# Minibinder recognition of a Brevundimonas DUF3828 protein

The target is a DUF3828 domain-containing protein from Brevundimonas.

Target sequence: MRKGVMSLVGAALVGLALGACDSQLAEGDVPAAATASAEAEGAEAFVRELYAAYHDDPNIQSGRTDAVWSARTKALWDENFEAAEGVGYLGFDPICACQDWLKLSVTELVVTPTGADSADAAVAFVNGEPPQTVRQTLKLVREDGQWAVDDIVWGAGHVQAGQPNMVEGLVASTAEIKAMPQNGG

Starting minibinder: MRRRRRRSRFYREIREVLERLLKKYPDHPEIAELIRQILQNQDSYYFNEQLAKLRKLRRRARR

This is the structural model for those sequences.
Amino acid sequence: MRKGVMSLVGAALVGLALGACDSQLAEGDVPAAATASAEAEGAEAFVRELYAAYHDDPNIQSGRTDAVWSARTKALWDENFEAAEGVGYLGFDPICACQDWLKLSVTELVVTPTGADSADAAVAFVNGEPPQTVRQTLKLVREDGQWAVDDIVWGAGHVQAGQPNMVEGLVASTAEIKAMPQNGG
Amino acid sequence: MRRRRRRSRFYREIREVLERLLKKYPDHPEIAELIRQILQNQDSYYFNEQLAKLRKLRRRARR
């Protein structure tokens, strides 16, 4: 006689628990998914603007600006430049992997969020005639609401292919220079 | 139809440093010759390897 009452009470409890979990999951998923999508879109726009600076118009200033680097990477680069008296680890513009360009353009760009304020941008771009393809991954961070390049992983077509990342290279270069004997080496 | 390549600001900065370094090593013809080769190089893809070689030669000269 009480079997139907127990079944109805049990179904209601299960239904409420499932409904609450679904609502919480929906709320949690939507804000996180919307944030990740917006950050990936912002990071992609940053990278496309970064490479748009490498244009062919001779009447407009072009190429790398110092404002593109994260605070920590700019500090590491400045330290390496000072230690090396200007002939440091990076003998080229690491954004374009070059000293010069012609018809430089991005051919592939895949941005993968890695955190709320971080992303990896796998980029392929061509340079020159005939075009030569270079691949590298820009490790991006957002500082004070602004995207910046924190590190570069060198890829195929790069003279640095298979070498340590940009930051590791800067750090190792500075350490090597500072360890050179001045006292009796 | 050849088009002129655009030079990075980084290229100009490095050239200025290299020209100063020629004055610093007047008695090291191997350093001066490497610097002149780097300054004349139109192929930028191997520029970093040439600078690495220069760093090694400079270490010997600074002893």

All structures here are computed models, and the binding outcomes are predictions drawn from them, not measurements.

## Binder position 10 and its surroundings

If the binder takes on F10Y+S44P+R62K, its engagement with the target is predicted to improve. In helix 1, Y10 retains the phenylalanine's packing against target W77, L90, F92 and D93, reaches G63, and adds a hydrogen bond to the L90 backbone. Tyrosine plausibly suits a site where aromatic surface meets polar backbone. In helix 3, P44 trades a hydrogen bond to target D100 for packing on V159, while position 62 remains peripheral. No mutation can be credited alone, and all three pass into the best design so far, the incumbent.

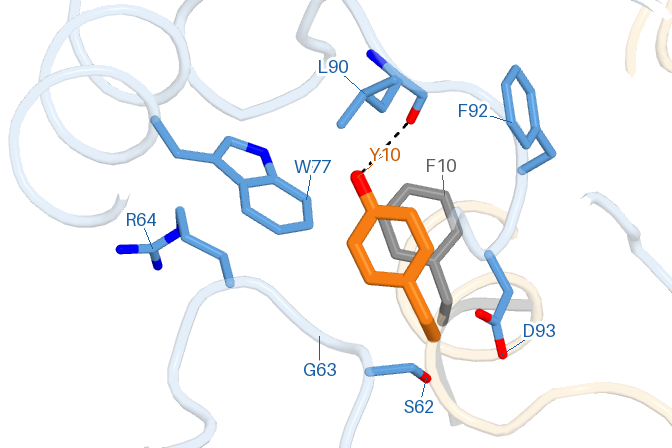
F10Y near target W77, L90, F92 and D93, with the old side chain gray, the new one orange and target residues blue. Each close-up shows one of several predicted models, with close polar atoms joined by dashes; the text follows the consensus of the predictions, so the two can differ.

## The binder's N-terminal loop and helix 3

For binding, R5Y+R6K+L51H is predicted to be severely detrimental. In the incumbent's N-terminal loop, R5 lies against target L102, and R6 packs on target W101 and pairs with its backbone. L51, in helix 3, covers target V87, a nonpolar contact that histidine may serve poorly. The variant has no reliable modeled pose, so its contacts cannot be read, and it is dropped.

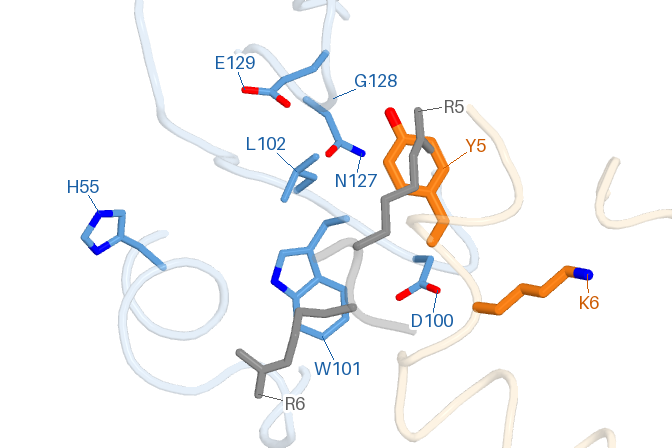
R5Y and R6K near target W101, L102 and E129.

On this prediction, R4L+R6Y+F47D would make binding much weaker. Binder R4 only grazes target L102, but R6 holds the loop against W101, and F47 in helix 3 rests on target G91. Aspartate would put a charge where a nonpolar ring meets backbone, which could be costly. The model finds no convincing placement to check this against, and the incumbent stays.

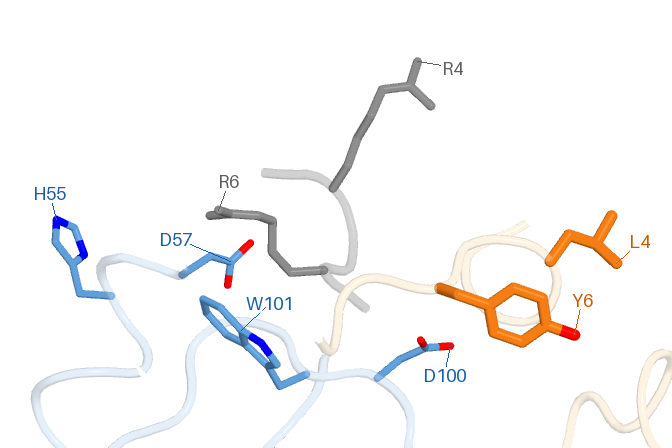
R6Y and R4L near target H55, D100 and W101, with the variant laid onto the earlier design's pose.

With R9Q+F47L+R55Y, the binder's hold is expected to loosen sharply. The incumbent's R9 forms a salt bridge with target D66, which neutral glutamine cannot reproduce. Its R55 packs on target A84 and I177 and hydrogen-bonds to the backbone of V87 and G88. Losing either arginine, or the F47 ring, could matter, but the pose is too uncertain to say. Nothing is kept.

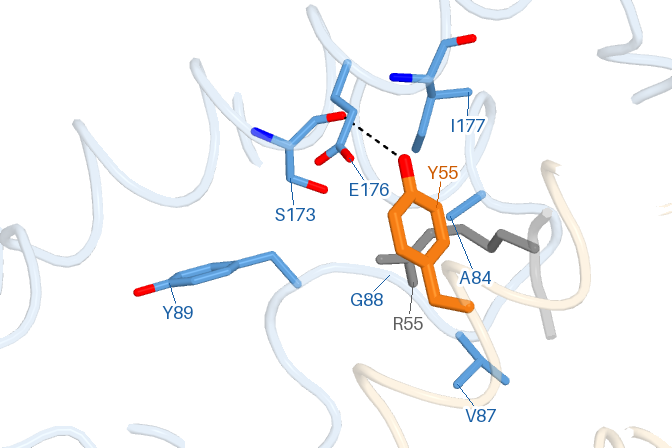
R55Y near target A84, V87, G88 and I177.

## The target loop from E85 to F92

The V17L+F47K+L51A variant is predicted to bind far less strongly than the incumbent. In helix 1, L17 adds target F81 to the valine's G86 contact. However, K47 finds no lasting partner, A51 hardly reaches target V87, and the pose shifts, breaking the binder's hydrogen bonds to G88 and G91. Reduced nonpolar cover for this loop is a likely cause, and the variant is discarded.

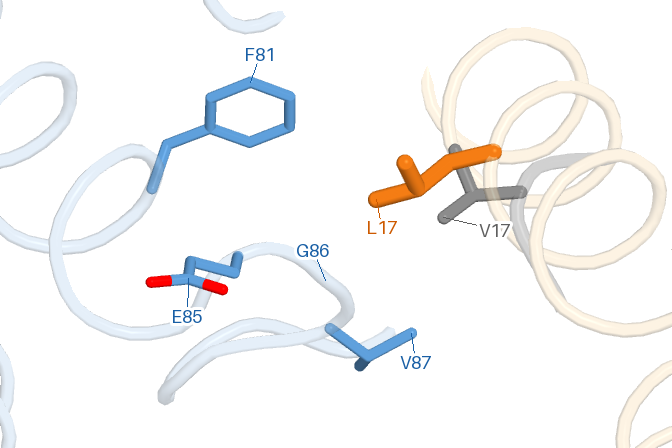
V17L near target F81, G86 and V87.

In the calculations, Y10L+L51F+R59G weakens binding. L10 keeps most of the tyrosine's neighbors but loses both packing and the hydrogen bond at target L90. F51 spreads from target V87 onto G91, while G59 gives up M180 and Q182 and may destabilize helix 3. Binder N48 also loses its hydrogen bond to G91. The extra bulk at 51 apparently does not compensate, and the incumbent stands.

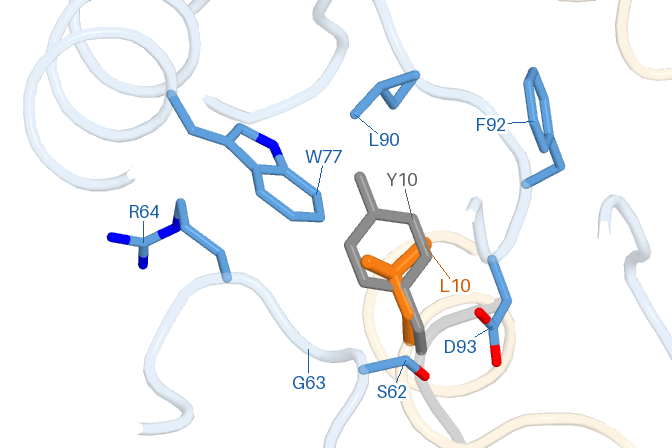
Y10L near target W77, L90, F92 and D93.

## The flanks and center of the interface

If the binder adopts R6I+R59L, its engagement will likely be badly impaired. Both arginines pack on the target, R6 on W101 and R59 on M180 and Q182. Branched hydrocarbons lack their reach and charge, which may matter on this acidic protein. No trustworthy pose emerges to separate the two effects, and neither mutation is retained.

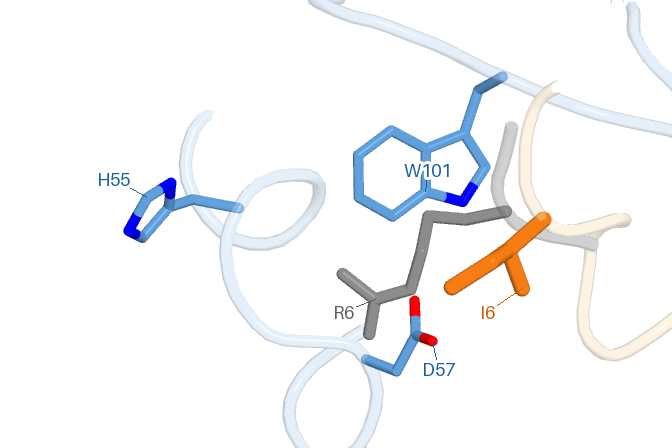
R6I near target H55, D57 and W101, with the variant laid onto the earlier design's pose.

For binding to the target, R9K+Y45K+N48T is predicted to be beneficial. K9 preserves the salt bridge to target D66 while losing a hydrogen bond to I60. In helix 3, T48 keeps the hydrogen bond to the G91 backbone, and K45 largely withdraws from target V159. Elsewhere, binder L54 and R55 settle on target V87, and R58 bonds to the E85 backbone. The gain may come from better seating of helix 3, since the mutated residues add no contacts themselves. This becomes the incumbent.

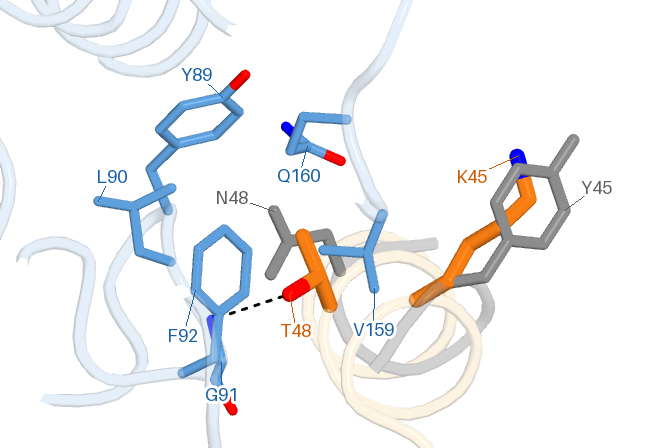
N48T and Y45K near target G91, F92 and V159.

## Around target Q99, D100 and W101

As modeled, R5Y+Y11R would make binding much weaker. Y5 extends beyond the arginine's D100 and L102 contacts to target W101 and G128, and swaps a hydrogen bond to the D100 backbone for one to E129. R11, in helix 1, still packs on target Q99 and adds a salt bridge to D100. Yet binder S8 loses its bond to D93, T48 its bond to G91, and P44 its packing on Q99. These central losses may outweigh the additions, and the variant is set aside.

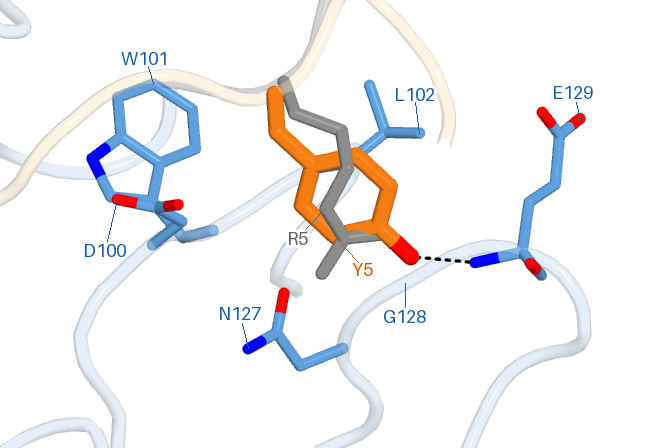
R5Y near target D100, W101, L102 and E129.

Provided R5Y+R59A+R63Q is present, the binder's predicted grip stays about the same. Y5 makes the same expanded contacts as before. At the C-terminal end, A59 still touches target M180 but loses Q182 and a hydrogen bond to I177, while Q63 leaves N183. Either these changes matter little or they cancel. Y5 alone therefore seems unlikely to explain the previous decline. The incumbent is unchanged.

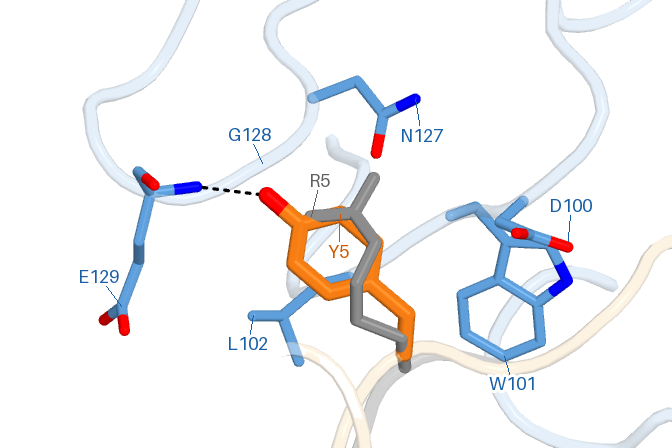
R5Y beside target W101, L102, G128 and E129.

The R3Q+R6Y+T48A variant is expected to bind less strongly than the incumbent. Q3 forfeits a salt bridge to target D56. Y6 keeps the backbone pairing with W101 and adds packing on P58, but loses a hydrogen bond to D56. A48 has no hydroxyl to offer target G91, and binder L54 and R55 lift off V87. Lost polar anchoring in both regions is a reasonable explanation, and the variant is not kept.

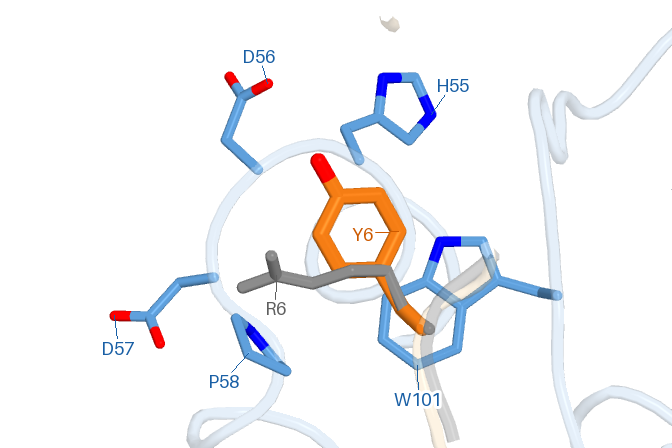
R6Y near target D56, P58 and W101.

## Packing at target V87 and V159

The models indicate that R3N+V17Y+K45L weakens binding. N3 also surrenders the D56 salt bridge. Y17 adds packing on target V87 and a hydrogen bond to the E85 backbone, and L45 restores contact with V159. Meanwhile, binder L54 and R55 leave V87, and the T48 bond to G91 disappears. The larger Y17 may compete with helix 3 for the same loop. The incumbent remains.

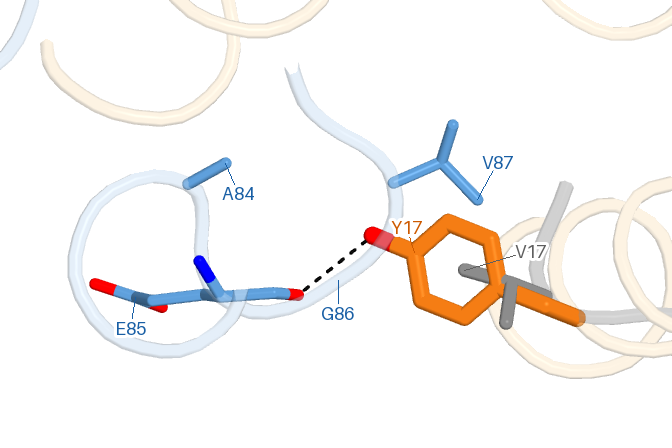
V17Y near target E85, G86 and V87.

If the binder takes on R5Y+P44F, its engagement will likely be greatly impaired. Y5 repeats its familiar contacts, and F44 touches the same target residues as proline: F92, Q99 and V159. The S8 bond to target D93 and the T48 bond to G91 both vanish. Since Y5 appears in a neutral variant, suspicion falls on F44, whose bulk may disturb the seating of helix 3. Both are dropped.

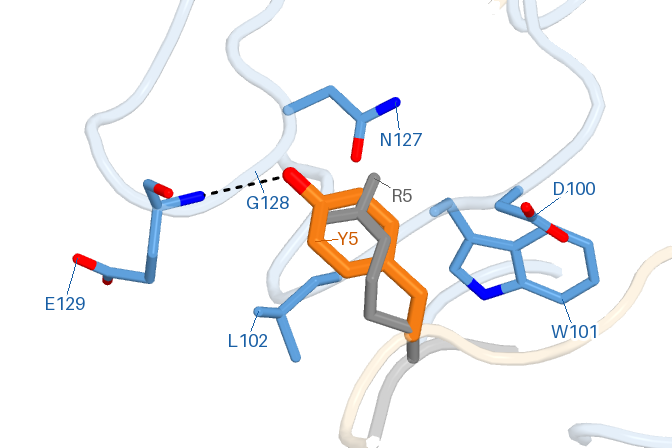
R5Y against target D100, W101, G128 and E129.

## Target G91 and the neighboring aromatic surface

For binding, E13R+F47V is computed to be beneficial. Binder position 13, in helix 1, makes no steady contact with either side chain, although the charge reversal may suit the acidic target. V47 rests on target G91 just as phenylalanine does. Binder Y10 gains packing on F81, L90 and P94, while L54 and R55 release V87. The smaller valine may let Y10 settle more fully, but its own contacts do not explain the gain. Both mutations enter the new incumbent.

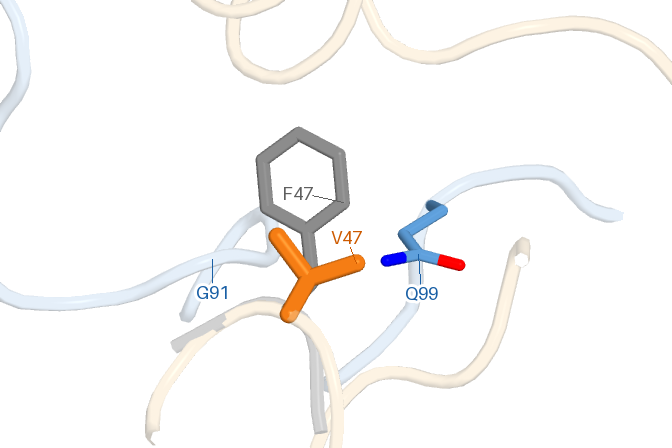
F47V near target G91 and Q99.

Applied to this incumbent, R5Y+R6K+L51H is predicted to make binding weaker. K6 reproduces the arginine's contacts with target H55, D56, D57, S62 and W101, and H51 still meets V87. Y5 gains G128 and E129 but forfeits a salt bridge to D100. Binder Y10 retreats from F81 and P94, and V17 from G86, suggesting that similar local contacts can conceal a poorer overall fit. The variant is rejected.

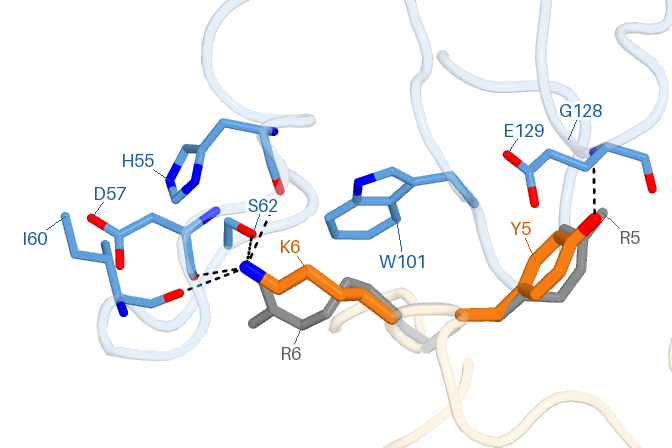
R6K and R5Y near target H55, S62, W101 and E129.

With Y10R+P44S, the modeled hold on the target loosens drastically. R10 forms salt bridges to target D66 and D78 and still touches W77 and F81, but abandons L90, F92, D93 and P94. S44 exchanges target F92 and Q99 for V159, and binder S8 loses its bond to D93. New charge pairs seem a poor substitute for this central packing, so the incumbent is retained.

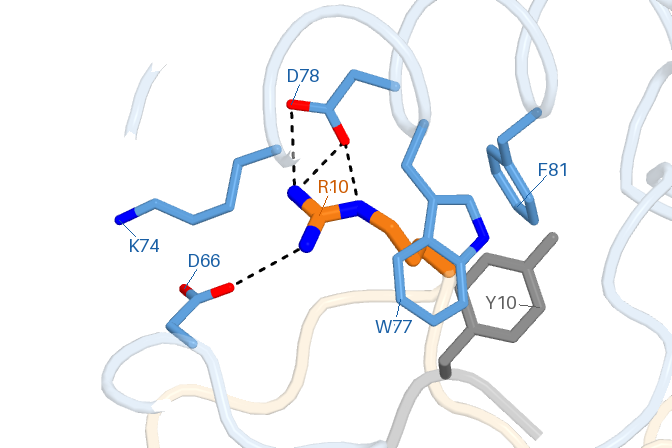
Y10R near target D66, W77, D78 and F81, with the old binder laid onto the new pose.

In the calculations, R5W+V47M greatly weakens binding. W5 adds packing on target G128 but cannot keep the D100 salt bridge. M47 still touches only G91, where its length may be awkward. Binder K9 loses its salt bridge to D66, Y10 leaves P94, and T48 leaves L90. Either mutation could be responsible, and neither is carried forward.

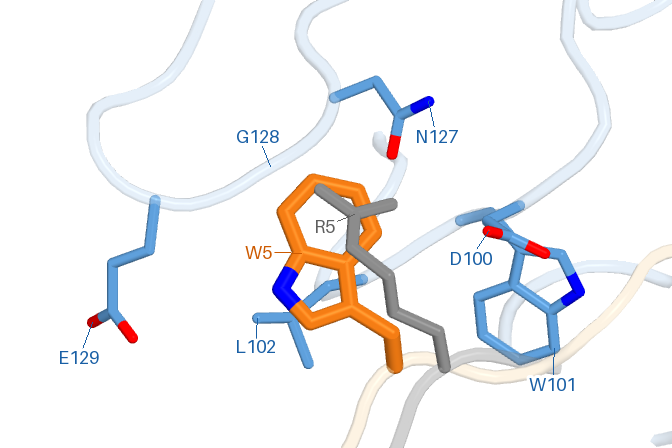
R5W near target D100, W101, L102 and G128.

## What the target asks of a binder

The best design carries R9K+F10Y+E13R+S44P+Y45K+F47V+N48T+R62K. It is predicted to bind far better than the start, with a confidently modeled interface.

Final minibinder: MRRRRRRSKYYRRIREVLERLLKKYPDHPEIAELIRQILQNQDPKYVTEQLAKLRKLRRRAKR

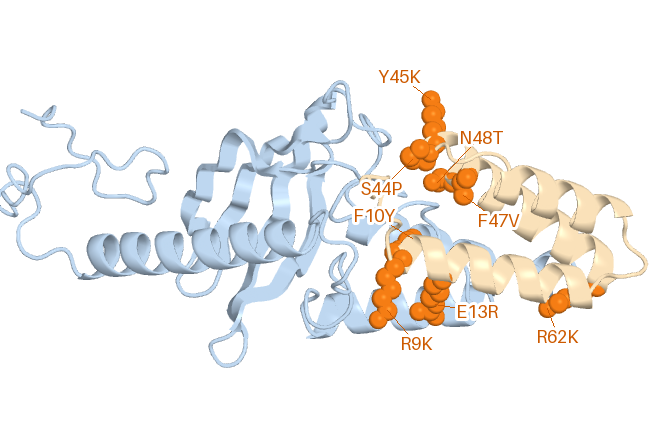
The final complex, with the target pale blue, the binder pale orange and side chains that differ from the start as orange spheres.

The predictions favor tyrosine at binder position 10, with its ring among target W77, F81, F92 and P94 and a hydrogen bond to the L90 backbone. Around it they favor compact side chains: S8 bonding to target D93, P44 on F92 and Q99, V47 on G91, and T48 bonding to the G91 backbone. Aliphatic V17 and L51 cover target V87.

At the edges, the models favor positive residues: R5 for target D100, K9 for D66, and R58 and K62 for E85. R6 holds the loop against W101, and R55 packs on A84 and I177.

Although no mutation is tested alone, the predictions argue against replacing Y10, R6 or L51, putting charge at 47, enlarging P44 or V47, or adding peripheral contacts at the expense of the central fit around target G91 and D93.